Editing a helical minibinder against NasT

A tyrosine surrounded by charged side chains marks one end of the binding site on NasT, a putative response regulator from Magnetospira sp. From there the site follows a long helix rich in leucine and alanine to an exposed strand edge.

Target sequence: MTLTLKTPVGLNVLLCAKGEERGAQLEKVLLDAGYGLAVRLDDPAKVIEMIQTTEPDLLVFAHPKPAEPEFKVISDIRATLPRPILMFSEDGTTATMRAAVAAGVNSYVLVGVNANRVHSAIDLAFAHYSEAQELRGELAKATTALAERKMIERAKGIIMKTKALDEEEAYAFMRSTAMNRDMRLAALAKTVIEAHELVN

Starting binder, 82 residues: MSPEEMLAILEILLEIVEALLELADQVRFAMQLLINNGNDEDSPAFHILEEIYEEIKEAFEEFMEEFEELFEELEEEDEESQ

Folding the sequences together gives this model.
Amino acid sequence: MTLTLKTPVGLNVLLCAKGEERGAQLEKVLLDAGYGLAVRLDDPAKVIEMIQTTEPDLLVFAHPKPAEPEFKVISDIRATLPRPILMFSEDGTTATMRAAVAAGVNSYVLVGVNANRVHSAIDLAFAHYSEAQELRGELAKATTALAERKMIERAKGIIMKTKALDEEEAYAFMRSTAMNRDMRLAALAKTVIEAHELVN
Amino acid sequence: MSPEEMLAILEILLEIVEALLELADQVRFAMQLLINNGNDEDSPAFHILEEIYEEIKEAFEEFMEEFEELFEELEEEDEESQ
């Protein structure tokens, strides 16, 4: 089910803000707008751990000039524990905004946002997140399926040659062997390939 | 068509789909530029970008459908191999 543009009241936010003053100010803005605060941090290296323990609906990063340390964490979140991501920044340069979006930031806001603009920024973050998550999910599934199929085809070729079997016989052997070992066919194929490379 | 040819076409389809995803990222980036330059989501420029994004999404889905159909054909041929 795709998220709608309108977000529910009472969303729980993880805020990662550089500096106590910036963090306190954004916390007040979020609370005044009706959002909840699951946790506030100032160290991006701790964000992933806190996602796991607090299960926030939304991540908000605030940094005057975000760079690779922030973007690396954001990229890792997208890969492992995806959530909508909103970034507040003082850096309006094209290069920084491009890097932020490429890492997985769903809405990038320059300093000066008030309570009225926070709702709009969050709505945009959720909308962009839903679109990106759907497309990336489809691509990821297809990429995995193709990679596994290629391993199966390669293992089949190895078995045909080493056991002097035709294509049908090699497939039957692989399916039977995988079933007897309670393995996925792709896992057996990987084992066959690795064994072949070790000996040849 | 041989399994080898099907796998090659499937790889090309995924390369096209990856390129479309990168274009979608570029459109979202352009939307961020508009917002940060003082436009809002109701601006005509933002609506144009939304239309472009929807076209990219449609193309993405069409190529993914082609991928799925050919992938299913490949799997069915292997199962029916005698």

The binder began with two helices laid along this surface. Its L10, L14, L21, F60 and F67 covered the target's nonpolar stripe from L135 to L146, while its Q32 and N36 hydrogen bonded to the strand backbone. All structures and binding effects here came from computation, not experiment. Each mutant was compared with the parent, meaning the best design up to that point, and every edit refers to a binder residue.

E18Y replaced a first-helix glutamate that rested against target L139. Predicted binding was essentially unchanged. The tyrosine met the same leucine and found no other partner, so the ring apparently offered little beyond what the glutamate's carbon chain supplied.

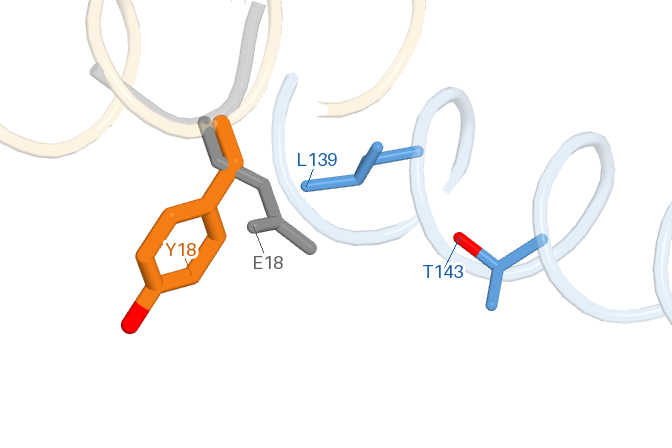
E18Y beside target L139 and T143, with the old side chain in gray, the new one in orange and target residues in blue. In every panel, a dashed line is a polar contact in that particular model; the text follows the consensus of the predictions, so the two can differ.

L21M+E41R changed a leucine lying against target L135, R136 and L139, and a loop glutamate that grazed target S120 and L124. The mutant scored level with the parent. Methionine kept the leucine's partners, while arginine only brushed target D123, L124 and A127. Neither seemed to add much, although opposing effects could have cancelled.

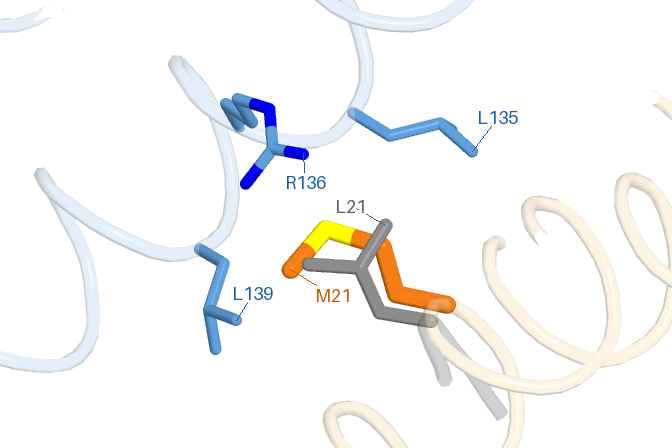
L21M with target L135, R136 and L139.

L21I edited that leucine alone, at its seat on target L135, R136 and L139. This was predicted to strengthen binding, and the mutant became the parent. Isoleucine touched the same residues, but nearby, binder L14 took over from V17 against target L139, and binder R28 reached target A132 and no longer sat close to the like charge of target R136. Branching near the backbone may have let the helix settle more comfortably on the stripe.

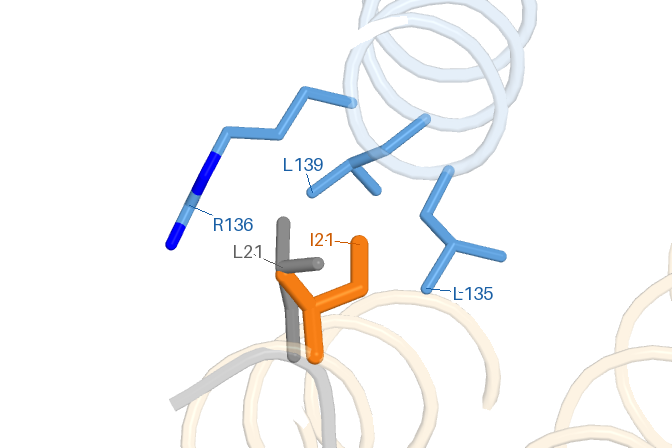
L21I among target L135, R136 and L139.

R28K swapped out a first-helix arginine that lay against target H128 and A132. Predicted binding was weaker, so arginine stayed. Lysine held on to H128 but lost A132, and the salt bridge from binder K57 to target E131 also disappeared. Since the charge was conserved, arginine's reach and flat guanidinium group probably made the difference.

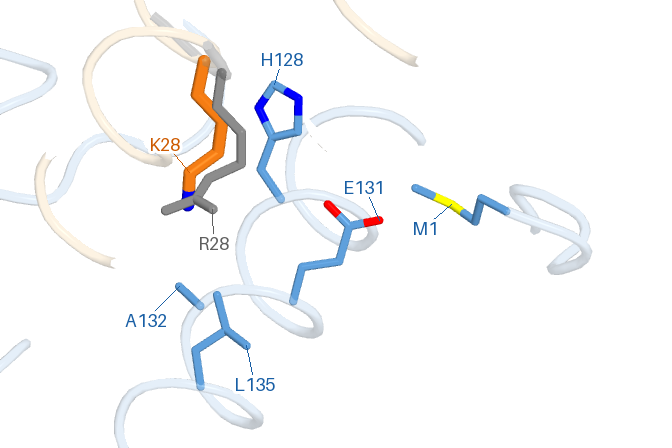
R28K with target H128, E131, A132 and L135.

M31A+S81Y altered a first-helix methionine touching target L3 and a serine near the binder's C terminus touching target E168. The pair had no clear effect on expected affinity. Alanine made no lasting contact, and tyrosine simply remained against E168, suggesting that neither spot contributed much.

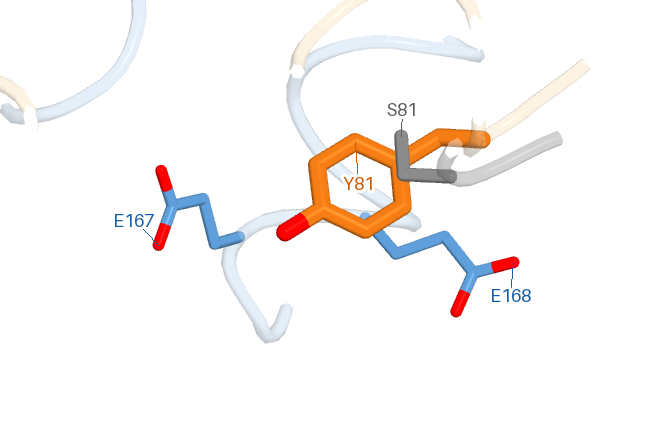
S81Y next to target E167 and E168.

D78Q neutralized a second-helix aspartate that leaned on target Y171 and formed salt bridges with target R149 and K156, but also sat near the target's acidic E153 and E167. It scored about the same as the parent. Glutamine stayed against Y171 and hydrogen bonded to K156. In such a mixed patch, removing the charge probably gave up about as much attraction as repulsion.

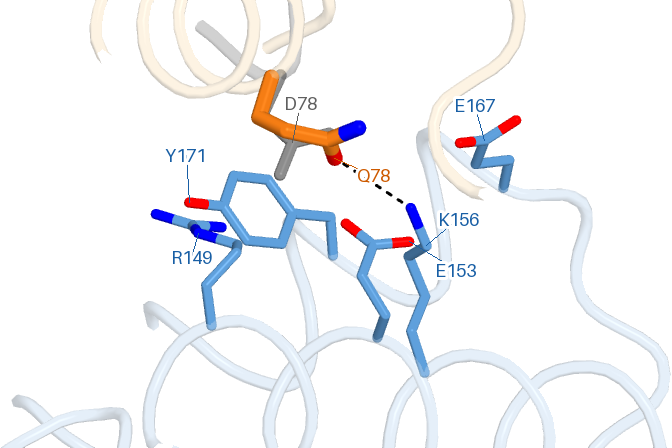
D78Q amid target R149, E153, K156, E167 and Y171.

Q26E+E54D changed a first-helix glutamine with no stable target partner and a second-helix glutamate that touched target M1 and hydrogen bonded to its backbone. Together they were expected to enhance affinity, and both were carried forward. Binder E26 formed a salt bridge with target R98, while the shorter D54 let go of M1. The new charge pair is a plausible explanation, but neither edit was tried alone, so the credit cannot be assigned.

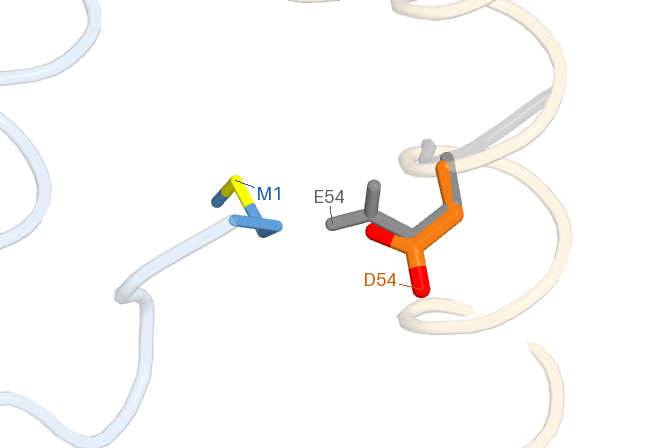
E54D and target M1.

E11D shortened a first-helix glutamate that contacted target L146 and paired with target K150. Predicted binding held steady. Aspartate preserved the salt bridge without reaching the leucine, which suggests that this bit of nonpolar contact was dispensable.

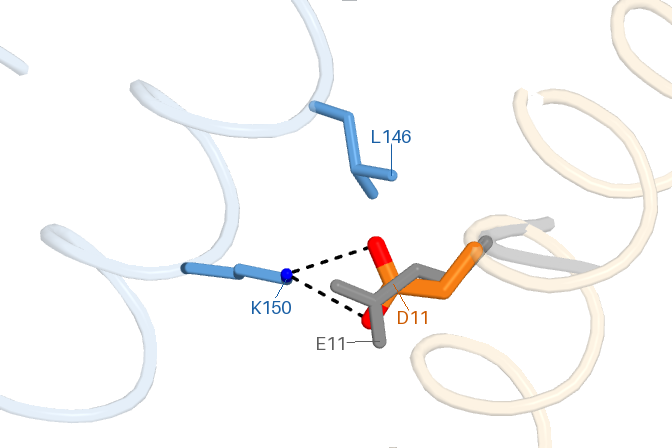
E11D with target L146 and K150.

I35Q put a polar amide in place of an isoleucine, late in the first helix, that only skimmed target V113 and L124. The edit was predicted to destabilize the complex and was dropped. Binder Q35 gained a backbone hydrogen bond with target N114, evidently too little to compensate. Isoleucine may have suited these nonpolar surroundings or supported the binder's own fold, but its light contacts do not settle the matter.

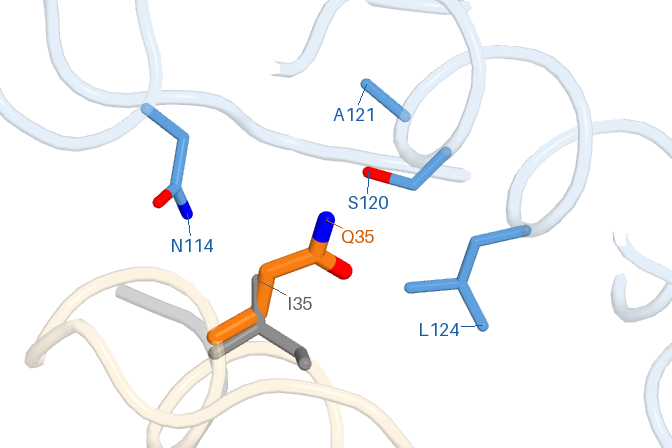
I35Q near target N114, S120, A121 and L124.

N39F+Q82S replaced a loop asparagine that had no consistent target contact and the terminal glutamine, which brushed target R175. The mutant scored neither clearly above nor below the parent. Phenylalanine found no steady partner, while serine met target Y171 and hydrogen bonded to R175. A bond at an exposed chain end may be worth little because water competes for it.

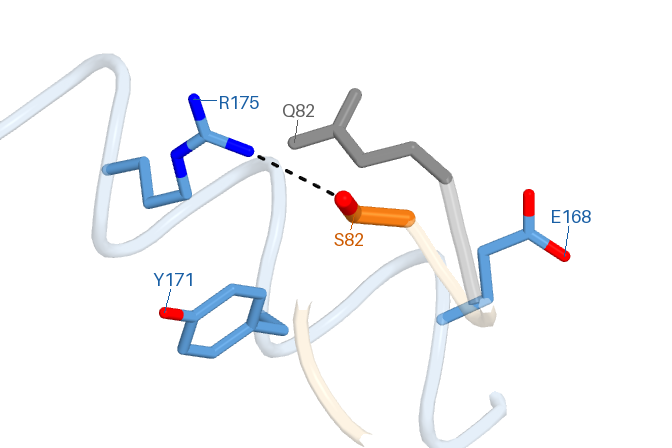
Q82S with target E168, Y171 and R175.

N39F alone changed the same unengaged loop asparagine. Expected affinity stayed where it was. The ring made only glancing contact with target R117, probably leaving it too exposed to gain from being hydrophobic.

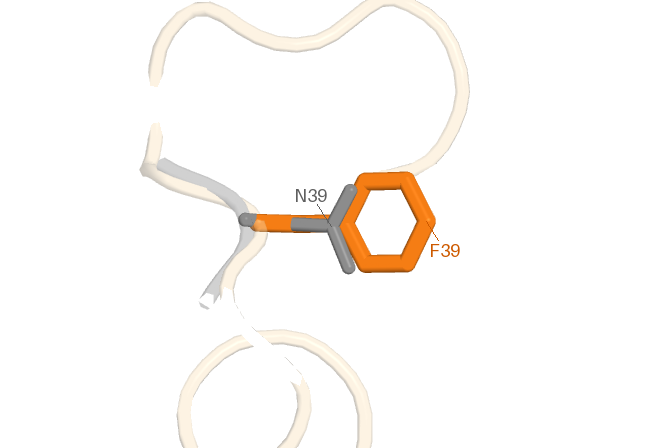
N39F, with no target residue near enough to be drawn.

F71L trimmed a second-helix phenylalanine that sat against target A145 and R149. The predicted stability of the complex hardly moved. Leucine kept R149 and lost A145. Elsewhere, binder M64 met target E138 and binder E79 paired with target R175, while binder L14 left target L139, so gains and losses may have balanced.

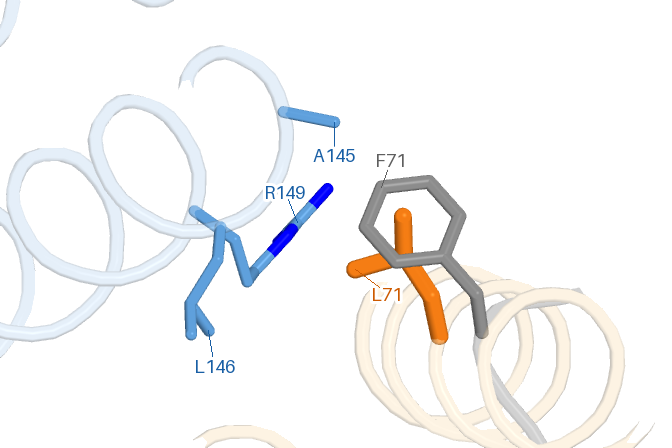
F71L beside target A145, L146 and R149.

F71L+D78Q removed both the ring on target A145 and R149 and the aspartate bridging target R149 and K156. This combination also scored on a par with the parent. Binder L71 again kept only R149, while Q78 remained on target Y171 and now hydrogen bonded to target E153 and E167. An amide can both donate and accept hydrogen bonds, which may explain its easy change of partners.

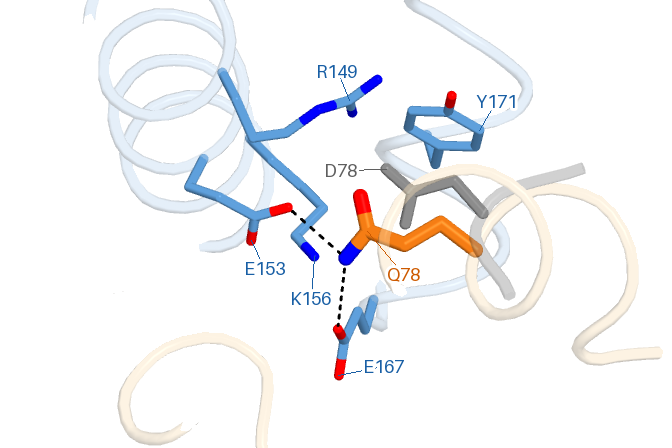
D78Q from F71L+D78Q, with target R149, E153, K156, E167 and Y171.

L7M+D78Q joined the same aspartate edit to a change in a first-helix leucine that touched target K150 and E153. No real shift in binding was predicted. Methionine added target L146 to those contacts, and glutamine hydrogen bonded to target R149 and K156. The extra reach may have been offset by the cost of ordering a flexible side chain.

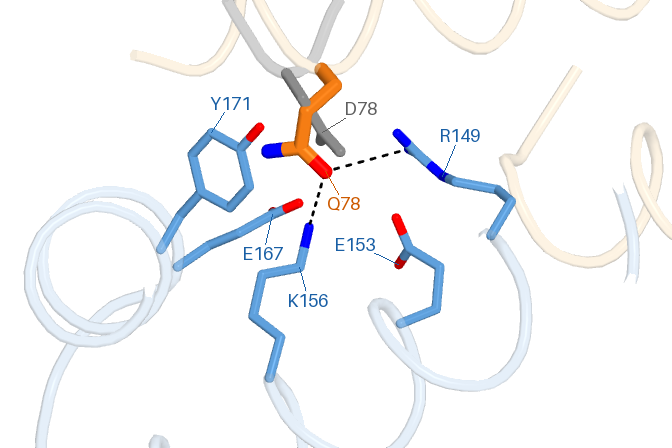
D78Q from L7M+D78Q, with target R149, E153, K156, E167 and Y171.

Q82S by itself shortened the terminal glutamine that grazed target R175. Predicted affinity was again similar to the parent's. Serine reproduced its contact with target Y171 and its hydrogen bond to R175, supporting the idea that these tail contacts added little.

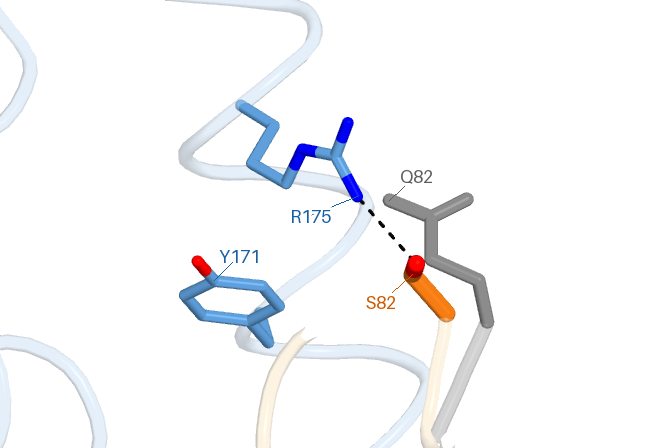
Q82S alongside target Y171 and R175.

E61H replaced a second-helix glutamate that had no persistent target contact in the parent. The mutant scored roughly even. Histidine just reached target E134, and binder K57 settled against target E131. Although E61 had been near the target's acidic E134 and E138 in the starting design, there was probably little repulsion left to relieve.

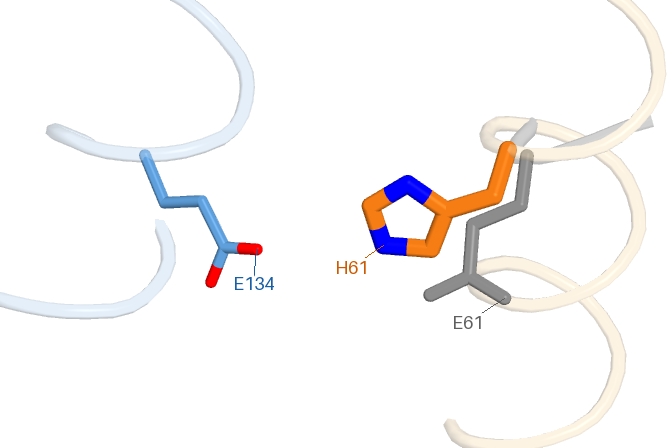
E61H near target E134.

I35V+F60L shrank the isoleucine that skimmed target V113 and L124, along with a second-helix phenylalanine lying on target L135 and E138. The pair was expected to reduce affinity and was not kept. Valine only grazed target R117, leucine retained L135 but lost E138, and binder K57 lost its salt bridge to target E134. Thinner coverage of the target helix could explain this, but I35Q had also scored below its parent, so either edit may have been responsible.

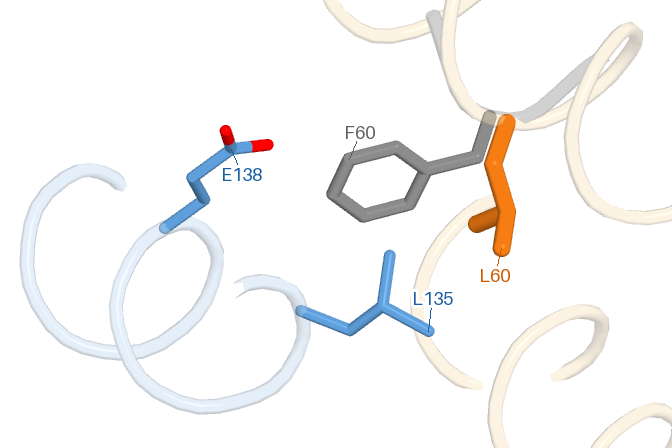
F60L with target L135 and E138.

The best design overall was L21I+Q26E+E54D, which scored above the starting binder and had a confidently predicted interface.

Final sequence: MSPEEMLAILEILLEIVEALIELADEVRFAMQLLINNGNDEDSPAFHILEEIYDEIKEAFEEFMEEFEELFEELEEEDEESQ

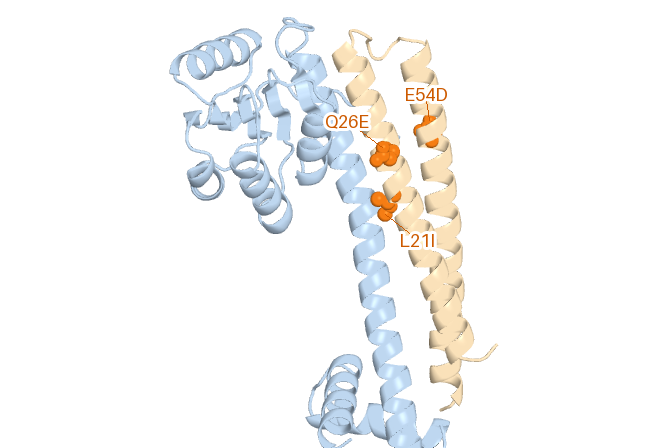
The whole final complex, with the target in pale blue, the binder in pale orange and the side chains that differ from the start as orange spheres.

For this target, the predictions favored a continuous nonpolar face against L135, L139, A142 and L146, supplied by binder L10, L14, I21, F60 and F67, with isoleucine preferred to leucine at 21. Binder F29 and L33 covered the patch around target M97, and the amides of binder Q32 and N36 bonded to the target backbone at Y108 and L110. Complementary charges lined this core: acids at binder 11, 25 and 26 faced target K150, R136 and R98, and binder K57 faced target E131 and E134. The predicted benefit of E26 was seen only together with D54.

The predictions argued against lysine in place of binder R28, glutamine in place of I35, and shrinking I35 and F60 together. They were largely indifferent to the edits tried in the binder's loop and around target Y171, even when new hydrogen bonds formed. What they favored was a close fit along the target's nonpolar stripe, with matching charges at its edges.